A phenylalanine sits on a loop of the non-heme iron oxygenase ferredoxin subunit from Bradymonadaceae, offering an aromatic ring amid lysines and arginines. That patch is the site for a 93-residue helical minibinder. Every structure and outcome here is computed rather than measured, with each mutation's effect inferred from how a model rates the predicted interface.

Target: MSEDNFGIMLDPFESDNTQENDASNLKFFKVLKDSALEEGEGKVVRAGLKKIALFRRNAEIFAIQDFCPHAGGSLGSGEFANGVVKCPRHGWGFDVATGACLTNSIYEARCYPTRLEDGYILVGVPDDGALV

Starting binder: SWKSEILKPLESYKKTKNFVGATKRLFKIFIKYSKLGDNKLAIETLEQIDDFLDLVEDELEASGELKKKRGTLDRLKRRFKRLKFGFFRRIHQ

The two are predicted to dock like this:
């Protein structure tokens, strides 16, 4: 029976945390019928306020931001092959599973979680509390 | 904070459906961060504007108002494209 440590009377609590409500709360949106996204296909959908680029590869579904961080082209409208989408504006390549830019490693596209539920693809987006 | 600045015009749109006012406020936020040289937040603001204008178009279509508001929406989209292209040309040159 160890009785420890009640000798420190700190409560270093930080109750204030801000803690992440914005980032840790996800809301999932039905964005597309599963059957409407074919293998090797990319599509642009909306999840709440966000435009999302969806891709299917090897039966898995990937979701990244649609707005290319290089110059604002639509990633979901780009050429998709071998797990990489090329933005239609300047051809910068992004790995759809990780969001990494293969053309310039300081750029990345934000990734979003996906689910399949009742024949629909769902995308999880942070719930900022005000608008979703 | 930047996030709270972005959320205000979006929340106002949800209550009033005044997409012109909300878009103009978002443009001002973009211009602010562009002038400060904060390219990361300027780019994120451009993303929010792009997402927002697409949302507005979809909501106008669903409510049957798109035909009536097409000219206004297209003017905002043209201004957005000019701001976006000018910004990216500047930071990439």

The phenylalanine is the target's F67. The binder's helix 3 runs past it and lines up acidic side chains against target R46, K50, K51 and R110. Helix 4 covers F67 and the nearby H70, while helix 1 reaches the target's tail around D128. Mutations always refer to the binder, and each variant is built on and compared with the incumbent, the best design so far.

What does K3H, near the start of helix 1, do?

Prediction: Affinity is expected to stay about the same. The lysine's salt bridge to target D128 becomes a histidine hydrogen bond, and binder L7 loses contact with that aspartate. A full positive charge seems optional here. The starting design remains the incumbent.

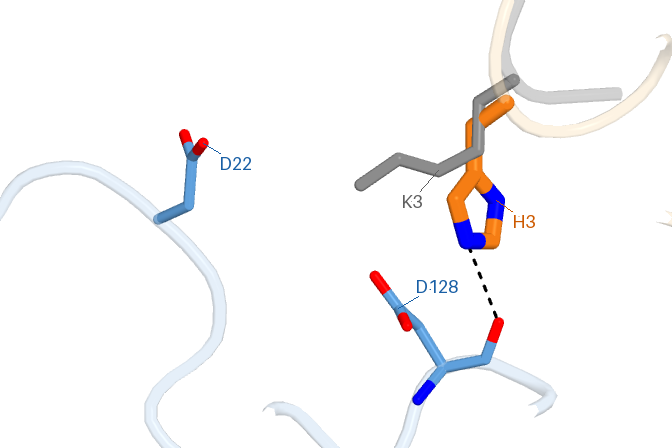
K3H beside target D22 and D128, with the old side chain in gray, the new one in orange and target residues in blue. Throughout, dashed lines are the polar contacts of just the one model drawn; some don't hold up in repeat predictions, and the text doesn't count them.

How does L10I+I43V+D50E, in helices 1 and 3, fare?

Prediction: The trio is expected to reduce affinity. Binder positions 10 and 43 only graze the target before and after. At position 50, the longer glutamate still rests against target F67 but loses the salt bridge to target K51. It may fit less well than aspartate, though its effect cannot be separated from the others.

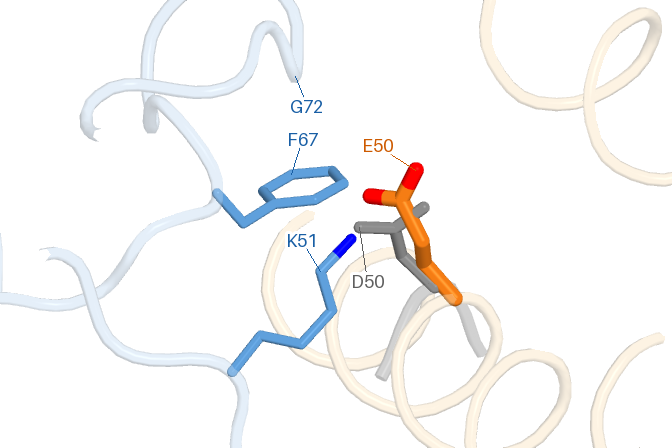
D50E with target K51, F67 and G72.

What about D50Y on its own?

Prediction: A large reduction in affinity is expected. Tyrosine lies against target K51 and F67 and hydrogen-bonds to target D66, but the salt bridge is gone and the binder shifts, losing helix 1 contacts with target D128 and L131. The ring is probably too bulky for the original pose.

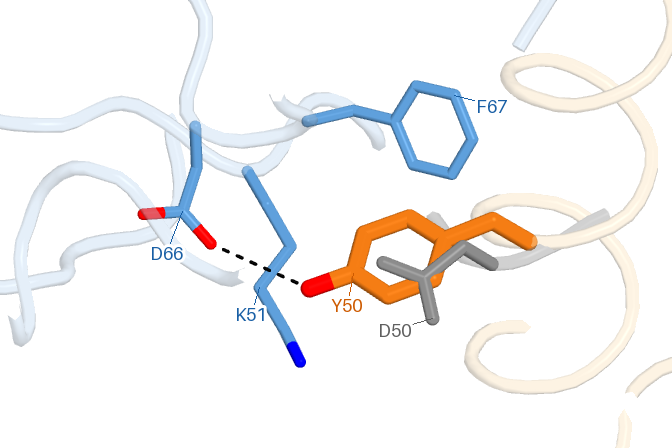
D50Y with target K51, D66 and F67.

What comes of L46A+D50A+D51E, all in helix 3?

Prediction: This set is expected to reduce affinity sharply. The alanines still touch target F67 with smaller side chains, and position 50 gives up its salt bridge to target K51. Binder E51 keeps the bridge to target K50 but leaves target L49, and the pose moves. Thinner packing or the longer acid could be responsible.

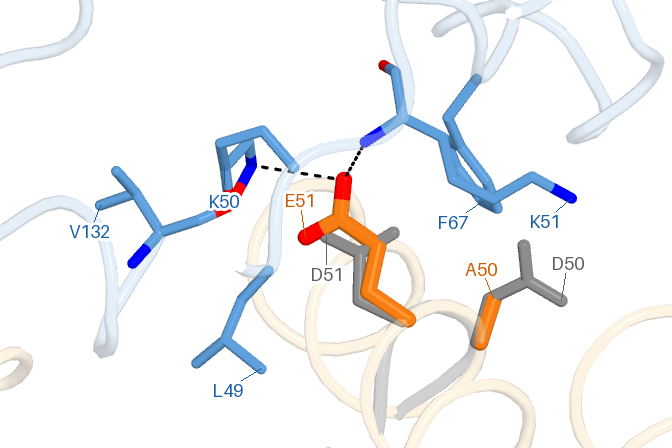
D51E and D50A with target L49, K50, K51, F67 and V132, the old binder laid onto the new pose.

And L55F, farther along helix 3?

Prediction: It is expected to enhance affinity. Leucine sat against target R46 and L49; phenylalanine keeps those contacts and also reaches target L131. Nearby, binder D54 switches its salt bridge from target R46 to K51. The larger ring likely fills out a greasy patch between the target's L49 loop and its tail. This variant becomes the incumbent.

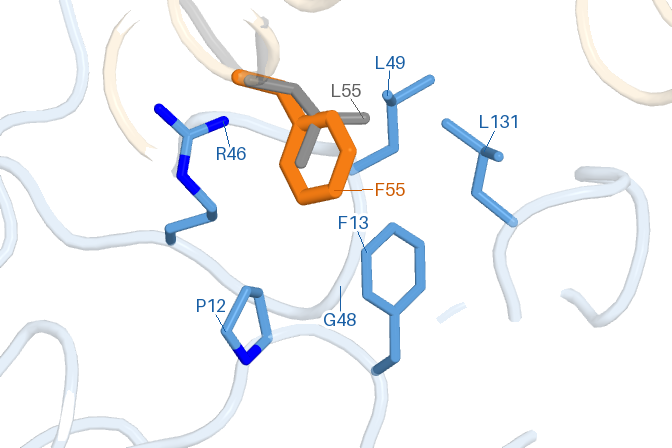
L55F with target R46, G48, L49 and L131, the old binder laid onto the new pose.

What happens when D51N turns an acid into an amide?

Prediction: Affinity is expected to fall. Asparagine stays against target K50 and hydrogen-bonds to the backbone of target K51, but cannot form the aspartate's salt bridge to K50. Because the side chains are nearly the same shape, the comparison points to charge as what matters.

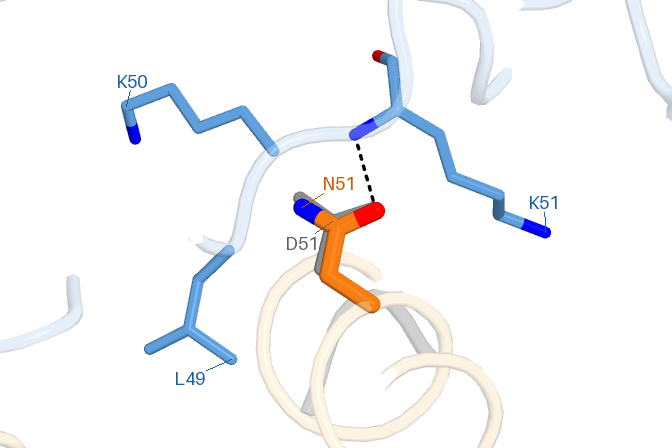
D51N with target L49, K50 and K51.

How does helix 3 take E47D+D50E+D51K?

Prediction: Expect a steep reduction in affinity. The model cannot place this variant reliably, so its new contacts are unknown. The original acids formed salt bridges with target K50, K51 and R110. Putting a lysine beside target K50 plausibly causes repulsion, although the altered reach of the other acids may contribute.

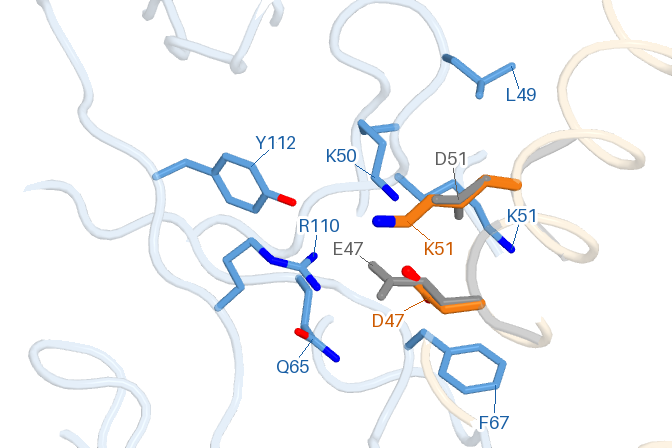
D51K and E47D with target K50, K51, F67 and R110, the variant laid onto the earlier design's pose.

What is the effect of F52L, also in helix 3?

Prediction: Little change in affinity is expected. Phenylalanine touched target L49 and L131, whereas leucine merely brushes L49. That packing appears dispensable, perhaps because binder F55 covers the same patch. The incumbent keeps F52.

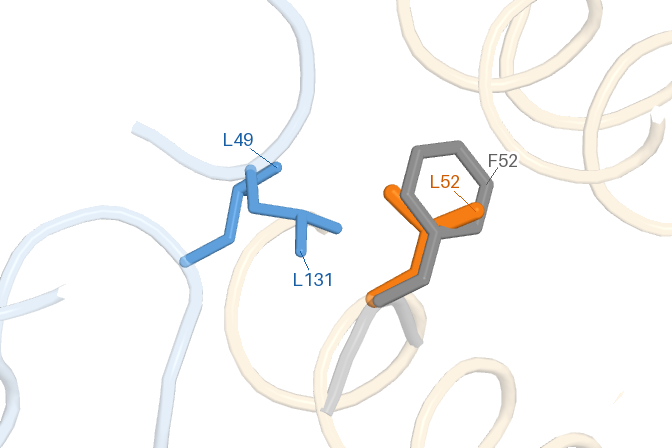
F52L with target L49 and L131.

What if E47F puts a ring in place of a helix 3 acid?

Prediction: The mutation is expected to reduce affinity greatly. Phenylalanine preserves the glutamate's contact with target Q65 and F67 but forfeits its salt bridges to target K50 and R110. Hydrophobic contact seems a poor substitute for a carboxylate between these positive groups.

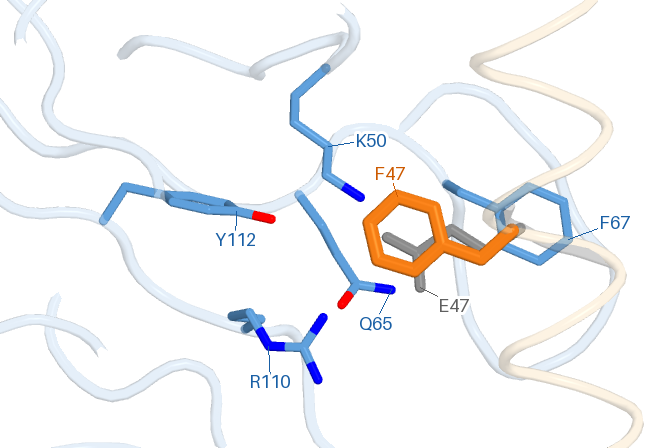
E47F with target K50, Q65, F67 and R110.

How about H92F, near the end of helix 4?

Prediction: Reduced affinity is expected. The binder's histidine hydrogen-bonds to both the side chain and the backbone of target H70. Phenylalanine nestles against target H70, W92 and Y107, but its ring has no polar atoms to make those bonds. The wider aromatic contact apparently does not repay the loss.

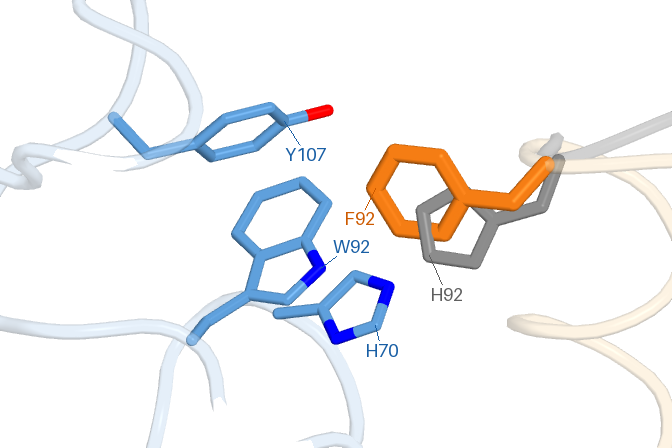
H92F with target H70, W92 and Y107.

What does D51R do in the middle of helix 3?

Prediction: It is expected to cut affinity severely, and no dependable pose emerges. An aspartate that paired with target K50 has become a long, positive side chain, aimed at a surface already rich in lysine. With no other mutation involved, charge repulsion, perhaps with crowding, is the likely cause.

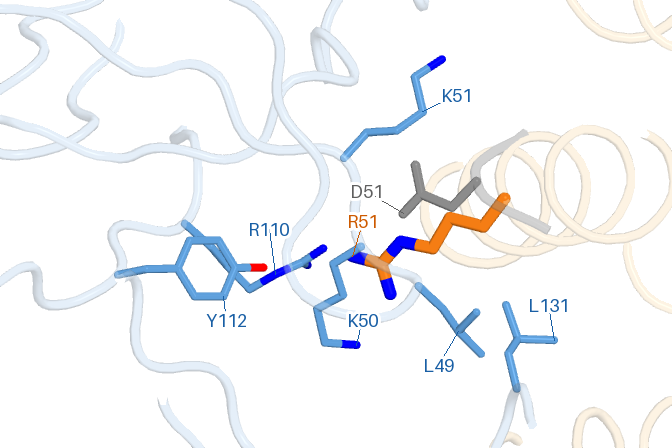
D51R with target L49, K50, K51 and R110.

And K84R, in helix 4?

Prediction: The expected affinity is essentially unchanged. Lysine leaned on target F67 while sitting near the like charge of target R89. Arginine drops the F67 contact and remains near R89, which suggests that this bit of packing contributes little. The incumbent keeps K84.

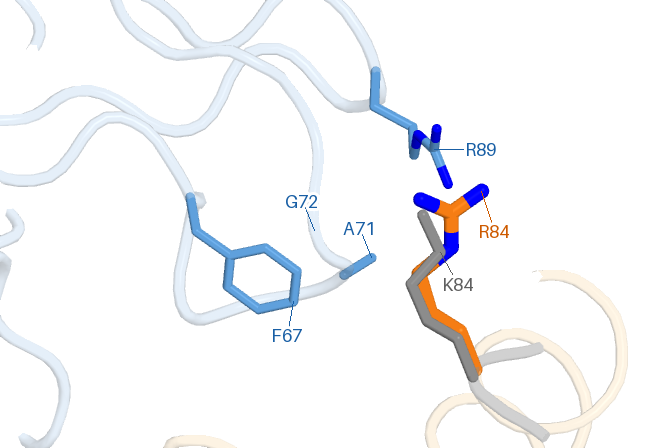
K84R with target F67, A71, G72 and R89.

What follows from E11R+F27L+F80Y, spread over helices 1, 2 and 4?

Prediction: Together they are expected to enhance affinity. Binder E11 only skimmed target A130; arginine settles against it and hydrogen-bonds to the backbone of target D128. A long, positive donor plausibly suits this acidic tail. Position 27 makes no lasting target contact either way, and Y80 lightly touches target F67. R11 offers the most visible explanation, but no variant isolates it. All three mutations join L55F in the new incumbent.

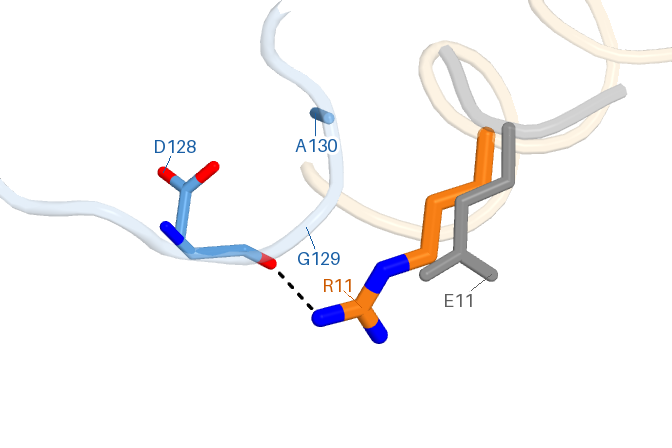
E11R with target D128, G129 and A130.

Where does R70E+K84M+H92F, all in helix 4, lead?

Prediction: This combination is expected to reduce affinity. Binder position 70 stays clear of the target. Methionine at 84 keeps the contact with target F67 and removes the like charge near target R89, while F92 again gives up the hydrogen bonds to target H70. The result echoes H92F alone, leaving the worth of the other mutations unsettled.

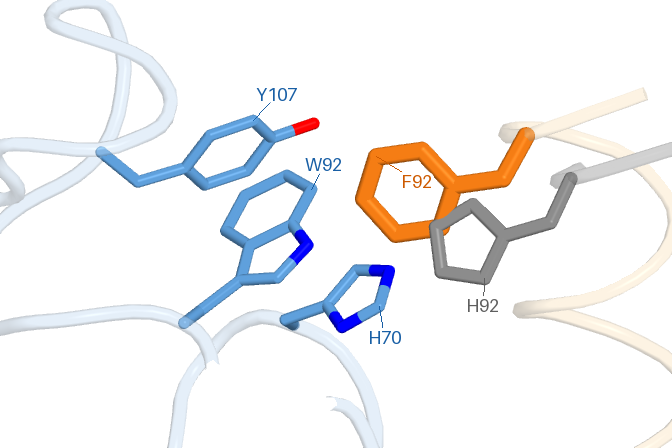
H92F with target H70, W92 and Y107.

What does D50N do back in helix 3?

Prediction: No appreciable change in affinity is expected. Asparagine stays against target F67 without the salt bridge to target K51. Elsewhere, binder E44 pairs with target R110 and helix 1 gains contacts, which may compensate. Set beside D50Y, this suggests that size matters more than charge at position 50. The incumbent retains D50.

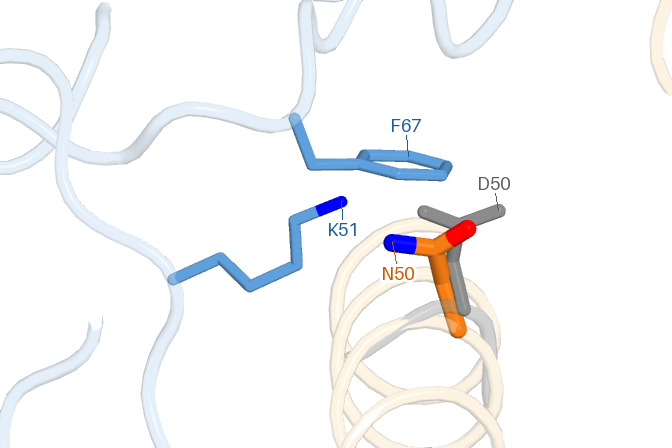
D50N with target K51 and F67.

How does I43V+F55M+Y80S, in helices 3 and 4, compare?

Prediction: Affinity is expected to drop substantially. Valine loosens the contact with target P69. Methionine still meets target R46 and L49 but misses G48 and V132, which F55 covers in the incumbent. Serine loses the tyrosine's light touch on target F67. Each side chain shrinks, so poorer packing is plausible, though the blame cannot be divided.

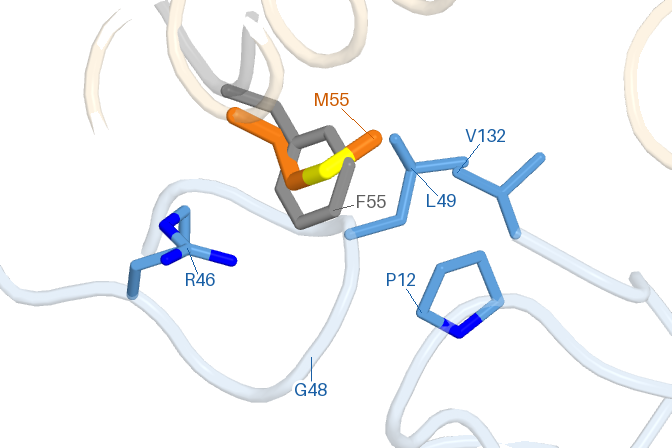
F55M with target R46, G48, L49 and V132.

What about Y80I by itself?

Prediction: It is expected to reduce affinity by a wide margin, and the model finds no trustworthy pose. The tyrosine's faint contact with target F67 does not explain so large an effect. An aromatic ring here may support the binder's own helical packing, a job that beta-branched isoleucine could do poorly.

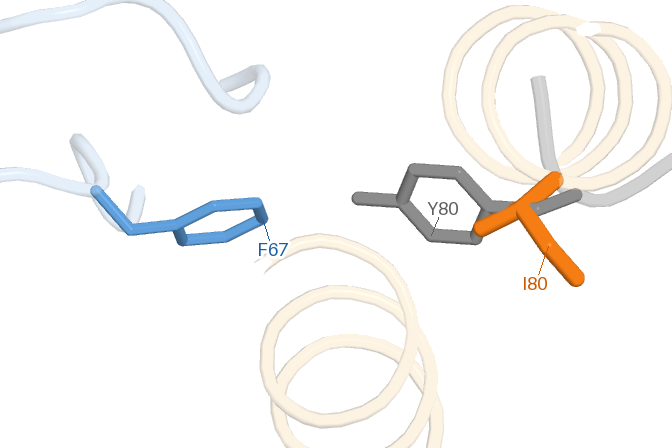
Y80I with target F67, the variant laid onto the earlier design's pose.

What is the result of L46I+D51T+D58G, along helix 3?

Prediction: A major reduction in affinity is expected. Isoleucine sits more firmly against target F67 than leucine did, but threonine trades the salt bridge to target K50 for contact with target L49, and glycine abandons the bridge to target R46. The binder shifts, and its E47 also parts from K50. Lost charge pairing is a likely cause, and glycine may loosen the helix too.

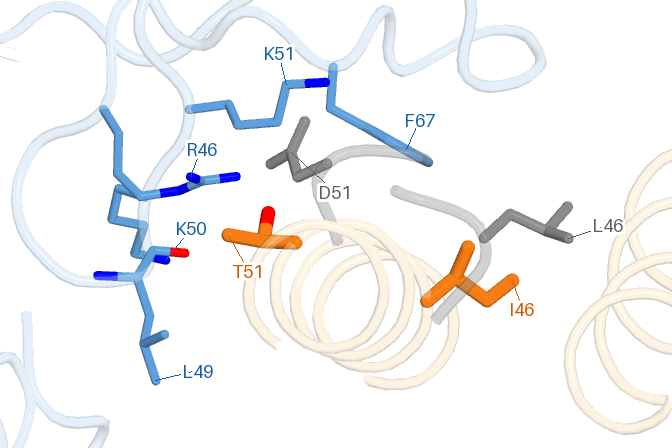
D51T and L46I with target R46, L49, K50, K51 and F67.

The best design overall carries E11R+F27L+L55F+F80Y. It is expected to enhance affinity greatly over the starting binder, and its interface is predicted with confidence.

Final binder: SWKSEILKPLRSYKKTKNFVGATKRLLKIFIKYSKLGDNKLAIETLEQIDDFLDFVEDELEASGELKKKRGTLDRLKRRYKRLKFGFFRRIHQ

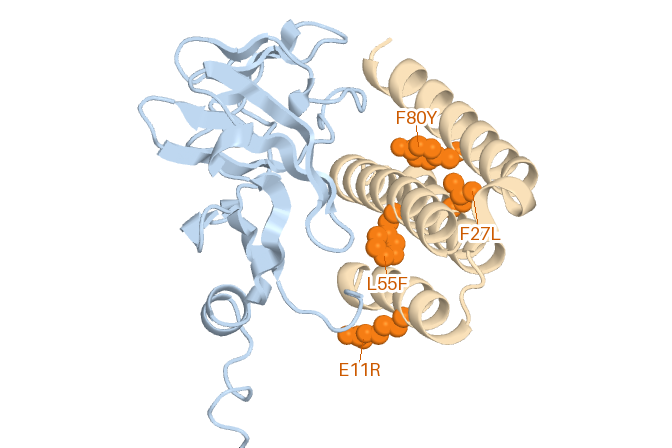
The whole final complex, with the target in pale blue, the binder in pale orange and the side chains that differ from the start as orange spheres.

For this target, the predictions favor an acidic helix 3 facing the basic patch. Binder E47 pairs with target K50 and R110, and binder D51 with target K50. Avoid a ring at 47 and a neutral or positive residue at 51. Binder D54 and D58 add salt bridges to target K51 and R46, though neither is tested alone. Position 50, beside target F67, suits a compact aspartate or asparagine better than a bulky tyrosine.

Around those charges, the predictions favor phenylalanine at binder position 55, over the target's L49 loop and tail, and histidine at 92, where it can hydrogen-bond to target H70. Binder F88 covers target F67, H70 and A71 but is never varied. Position 80 is best kept aromatic despite its slight contact, and arginine at 11, against the target's tail, is favored as part of a group of mutations. Positions 3, 52 and 84 tolerate conservative changes. Above all, the predictions warn against giving up the salt bridges to target K50 or the hydrogen bonds to target H70 in exchange for hydrophobic contact.